# A minibinder for the redox-sensing transcriptional repressor Rex

Target, Rex from Planctomycetota: MRYRRIPDETVRRLPIYLRGLMVSADHGREHISSQALADFVGVQSWQIRKDFSYFGDFGTRGVGYHIEKLAREIKRILRLDVIRKAVLVGVGDLGSALLSYPGFGGYGLDIVAAFDIDPQKIGAVINGVCVEDSSRIDTLRDRGVSLAIVAVPRTAAQSTIDRLAQVGIRGILNFAPCKVIAPHRVKVISLDIAMELARLPYYMPAGGAGEHPLAGRSSRHRAS

Starting binder: SDDDDFIVILMFLLDILSALRKKVEKEQKKNGNSEELKKWIKFIKKQEEKVGEMLAEYVKKRMQ

The predicted pose of the binder on its target:
Amino acid sequence: MRYRRIPDETVRRLPIYLRGLMVSADHGREHISSQALADFVGVQSWQIRKDFSYFGDFGTRGVGYHIEKLAREIKRILRLDVIRKAVLVGVGDLGSALLSYPGFGGYGLDIVAAFDIDPQKIGAVINGVCVEDSSRIDTLRDRGVSLAIVAVPRTAAQSTIDRLAQVGIRGILNFAPCKVIAPHRVKVISLDIAMELARLPYYMPAGGAGEHPLAGRSSRHRAS
Amino acid sequence: SDDDDFIVILMFLLDILSALRKKVEKEQKKNGNSEELKKWIKFIKKQEEKVGEMLAEYVKKRMQ
Repeated sequence: MRYRRIPDETVRRLPIYLRGLMVSADHGREHISSQALADFVGVQSWQIRKDFSYFGDFGTRGVGYHIEKLAREIKRILRLDVIRKAVLVGVGDLGSALLSYPGFGGYGLDIVAAFDIDPQKIGAVINGVCVEDSSRIDTLRDRGVSLAIVAVPRTAAQSTIDRLAQVGIRGILNFAPCKVIAPHRVKVISLDIAMELARLPYYMPAGGAGEHPLAGRSSRHRAS
Repeated sequence: SDDDDFIVILMFLLDILSALRKKVEKEQKKNGNSEELKKWIKFIKKQEEKVGEMLAEYVKKRMQ
């Protein structure tokens, strides 16, 4: 094993470090100093040097850290180097905001379908994801999907969880504002932050003034 | 493993929370110290901590 035991606080910071590295790579940088990364993520440069010391020597004095090499190691530690298929159930304000978030594909999560009961939403494509009729949840049994994000109203939460468990979903992130029950083999994480995240389009519009994923803009100056 | 699958979802969520907090902090800087924005930023920071602790737990299970 190449790694020493990594402290909990270090692990908590790896995601924001990875985001800082990926943004820097998108801007064409090959190397980044501990100070520049610290400025981006809002920590001290000594903290960055200490944290990265736990999983190898990635720094070169006078040059900094090689961005792609370090990001690859952080992804491996975080298991973001393996693609995992998920679905979203409930394409309301929160669900559509989650689908539209532009950082989606960078972390090894692939939302392959969304589901809703509203005929006005069925057939829509949001950030490359087709919204299907919720009656089609049963088809997940054969689609290689193990994860689900649930953003349905409180009244539909338990029945949605039950259906997802029946088709082989093993992990559920639940945003519905109620307590739910699931079989032992199904892990459910419930977070009561749906109303706060519903503000996401106000602060980070994804489909607003010309930022539609299929609008044909030159937003892909990098192949990421 | 099922725990590894949650690392991906929690990372996605942490990324959204961090980006959202930074945008709200910019808004506060432009519009002064609204009490509502202060409570909002504090709440987001608290959620980032909670998600980070969950993430650390799943990663530690794998490192054992």

All structures and binding effects described here were predicted by evaluating computer models, not measured.

## The first helix and its flanks

Step 1, Ile9Leu/Lys22Glu in the binder's first helix, came out far ahead in the prediction and became the template for further mutations. Leu9 kept isoleucine's contacts with target Leu109, Leu147 and Leu173 and also reached the strand residues Gly171 and Ile172. Lys22 had only grazed target Phe40, whereas Glu22 formed a salt bridge with target Arg19. Closer packing, charge pairing or both may have contributed.

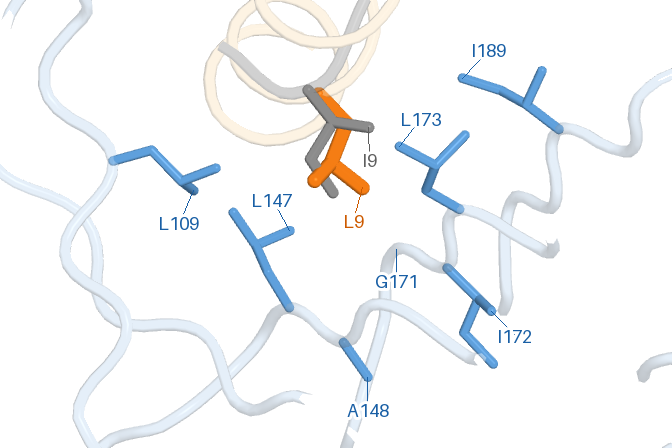
Ile9Leu near target Leu109, Leu147 and Leu173, with the old side chain gray, the new one orange and target residues blue. Throughout, dashed lines are the polar contacts of just the one model drawn; the text follows the consensus of the predictions, so the two can differ.

Step 2, Asp4Thr/Asp15Gly/Glu36Ser, was disfavored by the calculation and discarded. Glycine gave up Asp15's salt bridge to target Arg19 and its side-chain hydrogen bonds to target Tyr101 and Tyr107, plausibly the main cost. However, Ser36 also lost target Tyr203, Thr4 added target Arg84, and the whole binder shifted.

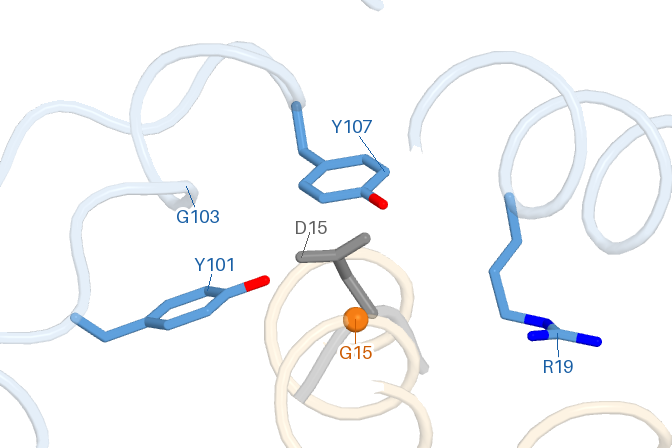
Asp15Gly beside target Arg19, Tyr101 and Tyr107.

Step 3, Ser18Gln/Trp40Lys/Glu57Gln, came out about level, so the template stayed. Trp40, on the second helix, had rested against target Glu196, Leu197, Leu200 and Tyr203; lysine lost this packing and sat near the like-charged target Arg199. Gln18 still met target Arg19, and Gln57 had no stable partner. The tryptophan's broad contact apparently mattered little.

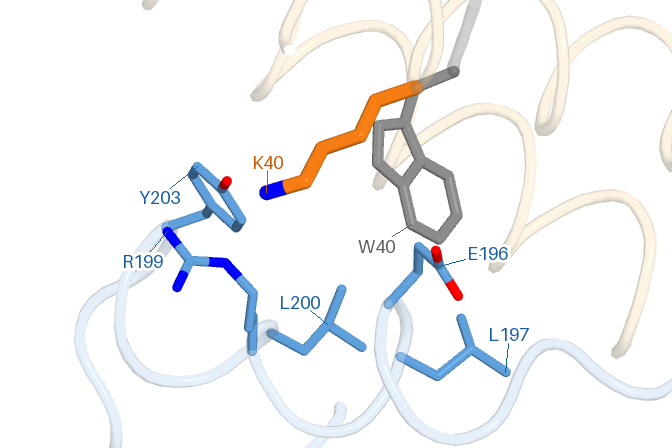
Trp40Lys beside target Glu196, Arg199 and Tyr203.

Step 4, Asp5Ser/Leu9Ile, was inferior by the score and was dropped. Ser5 lacked aspartate's salt bridge to target Arg84 and hydrogen bond to target Ser146, while Ile9 retained only target Leu173. Together with step 1, this suggested that leucine, which branches farther from the backbone, fitted these strands better, although neither step isolated it.

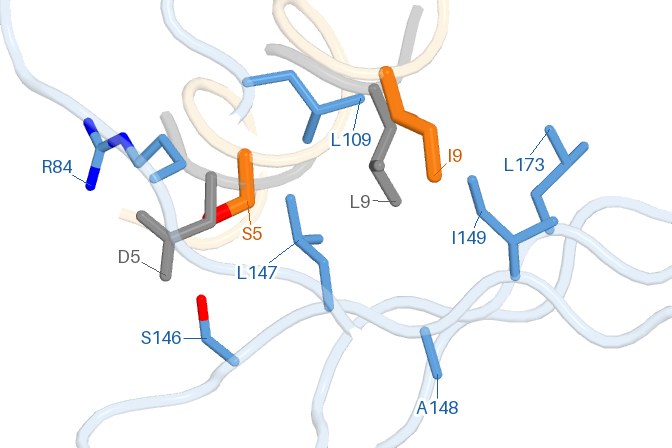
Leu9Ile and Asp5Ser near target Arg84, Ser146 and Leu173.

Step 5, Phe6Glu/Leu13Phe/Met54Trp, was expected to hurt and was not kept. Glu6 lost target Val188 and placed a charge beside the nonpolar target Ile189. Phe13 exchanged target Leu173 and Ile189 for Ile193, while Trp54 touched target Ile189 as methionine had. A poorer match to the hydrophobic strand surface was a possible cause.

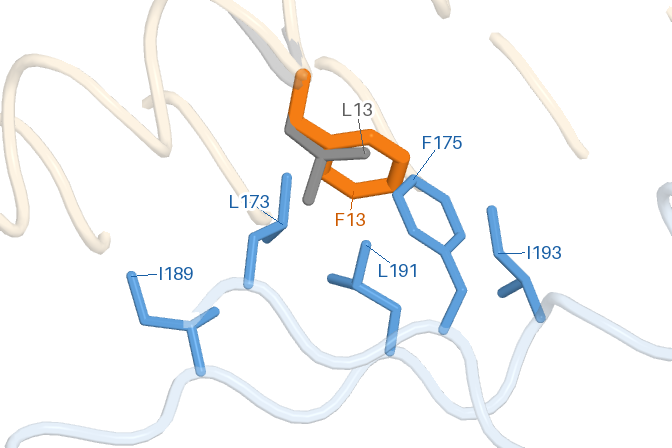
Leu13Phe among target Leu173, Phe175, Leu191 and Ile193.

## Around target Arg12, Pro15 and Arg79

Step 6, Phe12Met/Leu14Tyr/Gly52Leu, was favored by the calculation and became the template. Tyr14 extended leucine's contact with target Pro15 to Ile16 and Arg19. Leu52 covered target Arg12, Pro15 and Ile16, where glycine had made no lasting contact. Met12 traded target Tyr101, Ile149 and Leu173 for Gly103 and Tyr107. Fuller coverage of the target helix around Pro15 offered a likely explanation, though the three mutations arrived together.

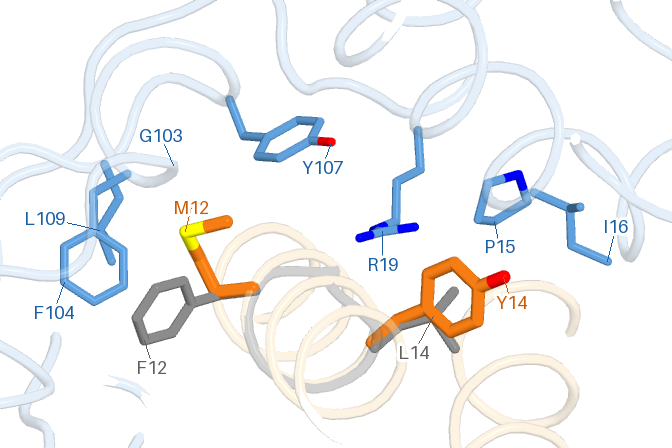
Phe12Met and Leu14Tyr near target Pro15, Ile16, Arg19 and Phe104.

Step 7, Asp4Glu/Glu49Asp/Glu53Asp/Arg62Ile, proved superior by the score and was carried forward as the template. Glu4 replaced a backbone hydrogen bond to target Arg84 with a salt bridge to target Arg79. Ile62 stayed against that same Arg79 while removing a neighboring positive charge. Asp49 gained a salt bridge and a backbone hydrogen bond with target Arg12, which glutamate had scarcely reached, and Asp53 preserved an existing bridge there. The common thread appeared to be better charge complementarity.

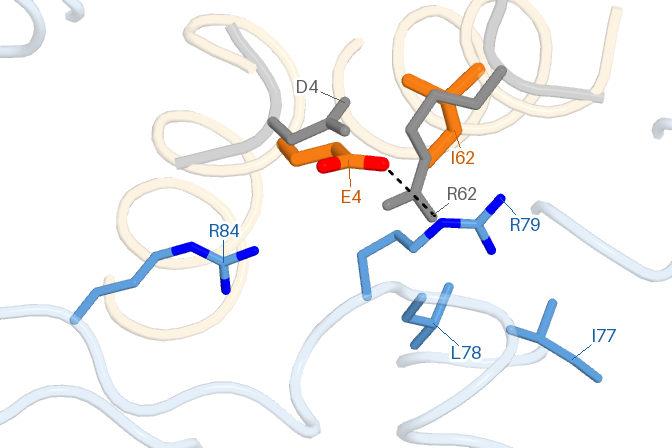
Asp4Glu and Arg62Ile around target Arg79 and Arg84.

## The central face and adjoining loops

Step 8, Leu9Arg/Val59Trp, fell far behind in the prediction and was rejected. Arg9 formed hydrogen bonds to the backbone of target Ile172 and Lys187 but abandoned target Leu109, Leu147 and Leu173. Those bonds probably could not repay the cost of putting a charge in a hydrophobic site. Trp59 kept valine's partners, target Val11 and Leu78, though its bulk may also have mattered.

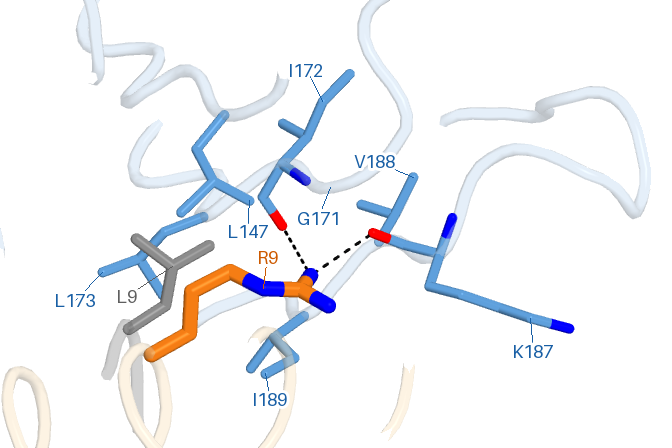
Leu9Arg among target Leu147, Ile172, Leu173 and Lys187.

Step 9, Ile7Trp/Met11Asp/Leu17Ile/Phe43Tyr, was strongly disfavored by the calculation, leaving the template unchanged. Met11 had lain against target Pro15, Leu80 and Tyr107; the short, charged aspartate reached only Leu80. Trp7 and Tyr43 gained hydrogen bonds to the backbone of target Leu78 and Asp192, respectively, and Ile17 added target Leu191. Stripping water from a carboxylate is costly, so Asp11 was a reasonable suspect, but not a proven one.

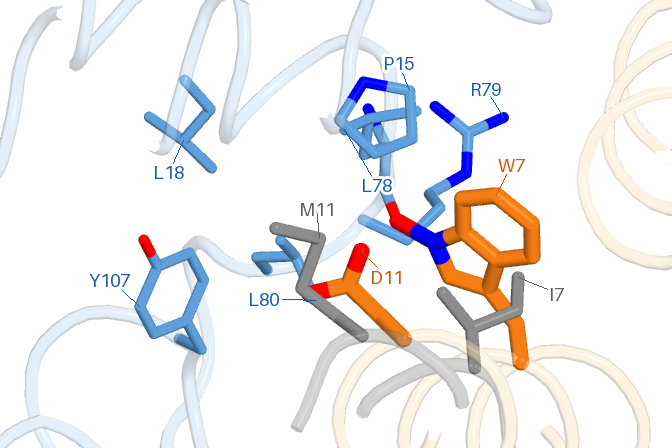
Met11Asp and Ile7Trp near target Pro15, Leu78, Leu80 and Tyr107.

Step 10, Ala19Trp/Lys23Val/Leu55Tyr/Lys60His, was expected to hurt greatly and was set aside. Val23 lost lysine's hydrogen bond to the backbone of target Pro213, and His60 made a hydrogen bond in place of the salt bridge to target Asp8. Trp19 exchanged target Arg217 for Tyr101 and Pro213, while Tyr55 spread from target Pro15 to Val11, Arg12 and Leu78. Binder Met12 meanwhile lost target Tyr101, Gly103 and Tyr107, suggesting that the larger rings disturbed nearby packing.

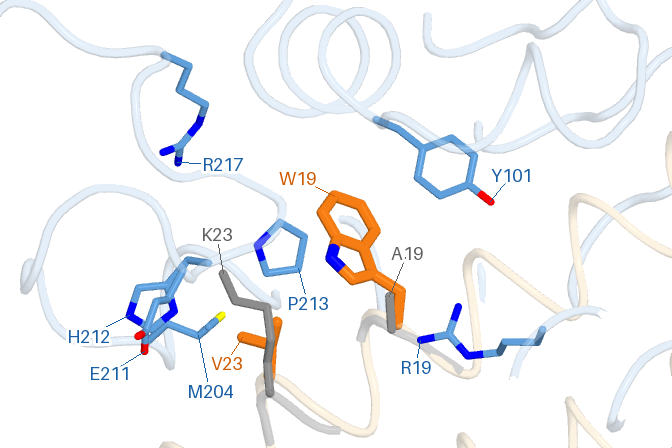
Ala19Trp and Lys23Val near target Tyr101, Pro213 and Arg217.

Step 11, Phe6Met/Met12Trp/Asp15Glu/Val59Ile, was roughly equivalent by the score and was not adopted. Glu15 preserved the salt bridge to target Arg19 and the side-chain hydrogen bonds to target Tyr101 and Tyr107, so either acid seemed to serve. Trp12 reached a hydrophobic patch including target Leu98, Ile149 and Leu173. Met6 lost target Val188, and Ile59 added target Pro15.

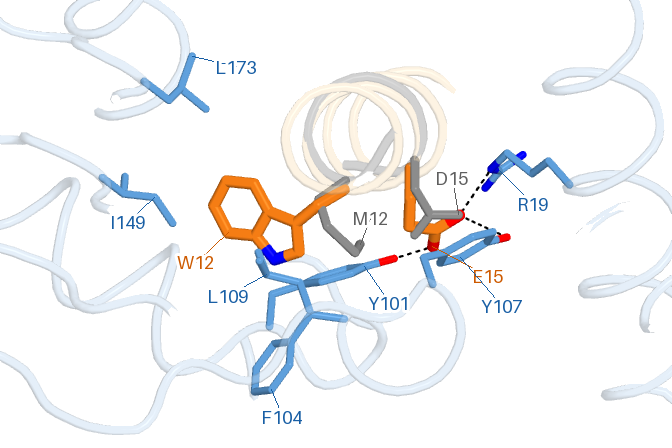
Met12Trp and Asp15Glu among target Arg19, Tyr101, Phe104 and Tyr107.

Step 12, Met12Phe/Gln28Leu/Trp40Phe/Phe43Val, was expected neither to help nor to hurt, and the template stood. Phe12 regained target Ile149 and Leu173 at the expense of Gly103 and Tyr107, hinting that methionine had not driven the gain in step 6. Phe40 moved from target Leu197 to Glu196, Arg199 and Tyr203, and Val43 from target Glu196 to Ile193. Binder position 28 remained out of contact.

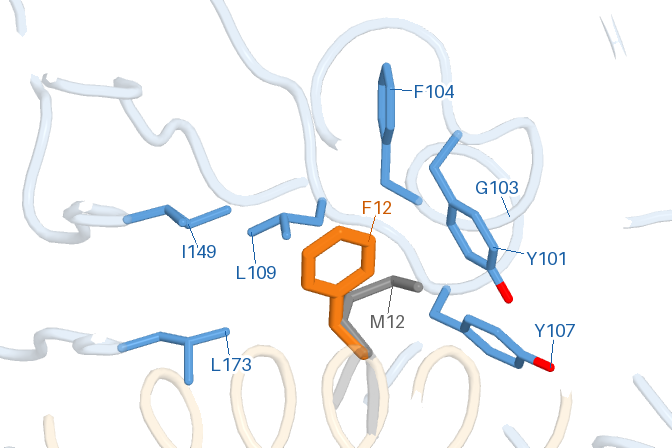
Met12Phe among target Phe104, Leu109, Ile149 and Leu173.

## Along the target from Lys187 to Leu200

Step 13, Phe6Leu/Leu13Ala/Val24Arg, came out about even in the prediction and was not retained. Leu6 held only target Lys187, and Ala13 kept target Leu191 but lost Leu173 and Phe175. Arg24 formed a salt bridge with target Glu196, whereas valine had merely brushed target Met204. Either the new bridge offset the lost packing, or that packing contributed little.

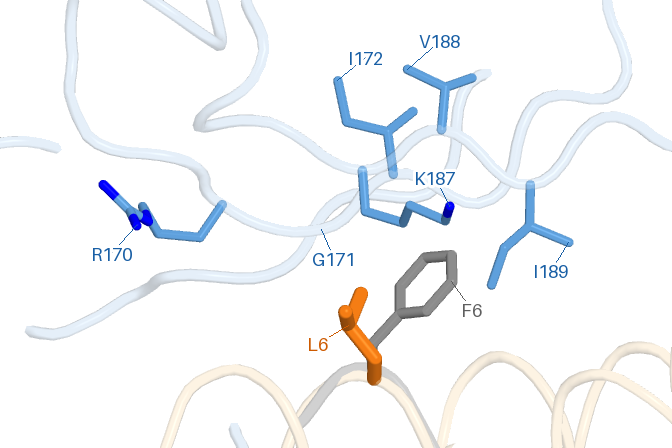
Phe6Leu beside target Lys187, Val188 and Ile189.

Step 14, Gln47Leu/Lys50Met, made little difference to the calculation, so the template remained. Leu47 added target Leu191 to glutamine's contact with target Ile193, while Met50 surrendered lysine's salt bridge to target Asp192. A hydrophobic gain and an electrostatic loss may have cancelled.

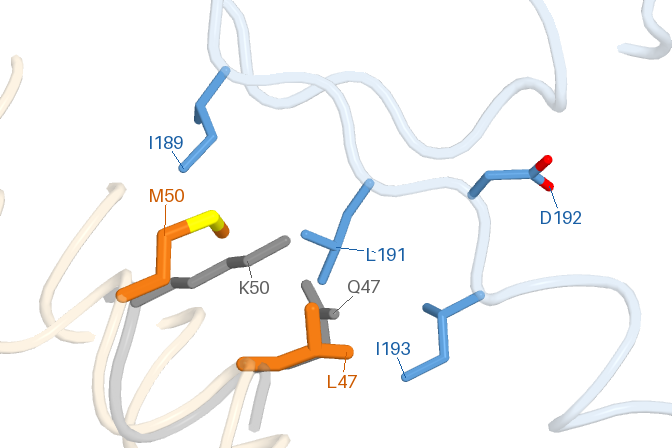
Gln47Leu and Lys50Met near target Leu191, Asp192 and Ile193.

Step 15, Phe6Met/Phe43Thr/Tyr58Phe, was neither superior nor inferior by the score and was left aside. Met6 again kept target Lys187 and Ile189, Thr43 switched from target Glu196 to Ile193, and Phe58 lost tyrosine's contact with target Lys187. These binder positions appeared fairly tolerant.

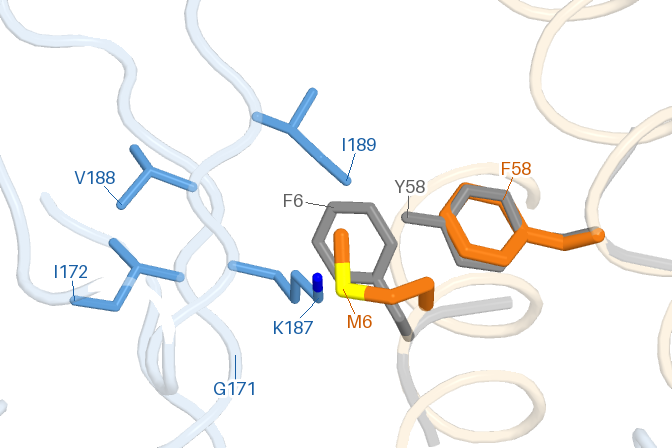
Phe6Met and Tyr58Phe near target Lys187, Val188 and Ile189.

Step 16, Asn33Gly/Trp40Phe, roughly tied with the template in the prediction and did not replace it. Neither residue at binder loop position 33 engaged the target consistently. Phe40 exchanged target Leu197 for Glu196 and Leu200, again suggesting that tryptophan was dispensable there.

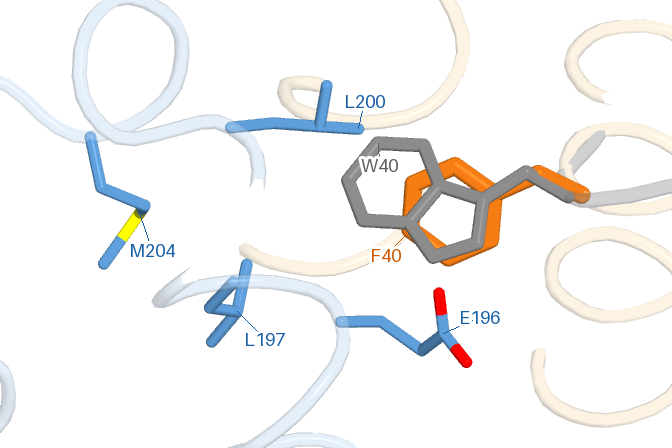
Trp40Phe beside target Glu196, Leu197 and Leu200.

## The interface as a whole

The best design was the template from step 7, which combined the mutations of steps 1, 6 and 7 and came out far ahead of the starting binder in the prediction.

Final binder: SDDEDFIVLLMMLYDILSALREKVEKEQKKNGNSEELKKWIKFIKKQEDKVLDMLAEYVKKIMQ

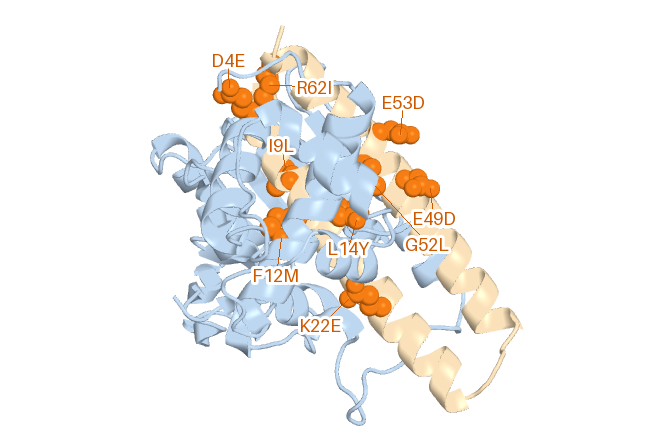
The final complex, with the target pale blue, the binder pale orange and side chains that differ from the start as orange spheres.

Because mutations came in groups, preferences at single positions remained inferences. The predictions favored a hydrophobic face on the binder's first helix: leucine at 9 against the target's strands, methionine at 11, and a large nonpolar residue at 12. They also favored Tyr14 and Leu52 together over target Pro15 and Ile16.

Around that face, the calculations favored acidic binder residues opposite target arginines: 15 and 22 for Arg19, 4 for Arg79, 5 for Arg84, and 49 and 53 for Arg12, with an uncharged residue at binder position 62. Binder positions 40 and 43 accepted varied side chains, and position 6 accepted several nonpolar ones.

The predictions disfavored designs that put charge at binder positions 6, 9 or 11, removed the acid at 5 or 15, or combined bulky rings at 19 and 55 with loss of the lysines at 23 and 60. New hydrogen bonds to the target's backbone did not rescue designs that had given up central hydrophobic packing.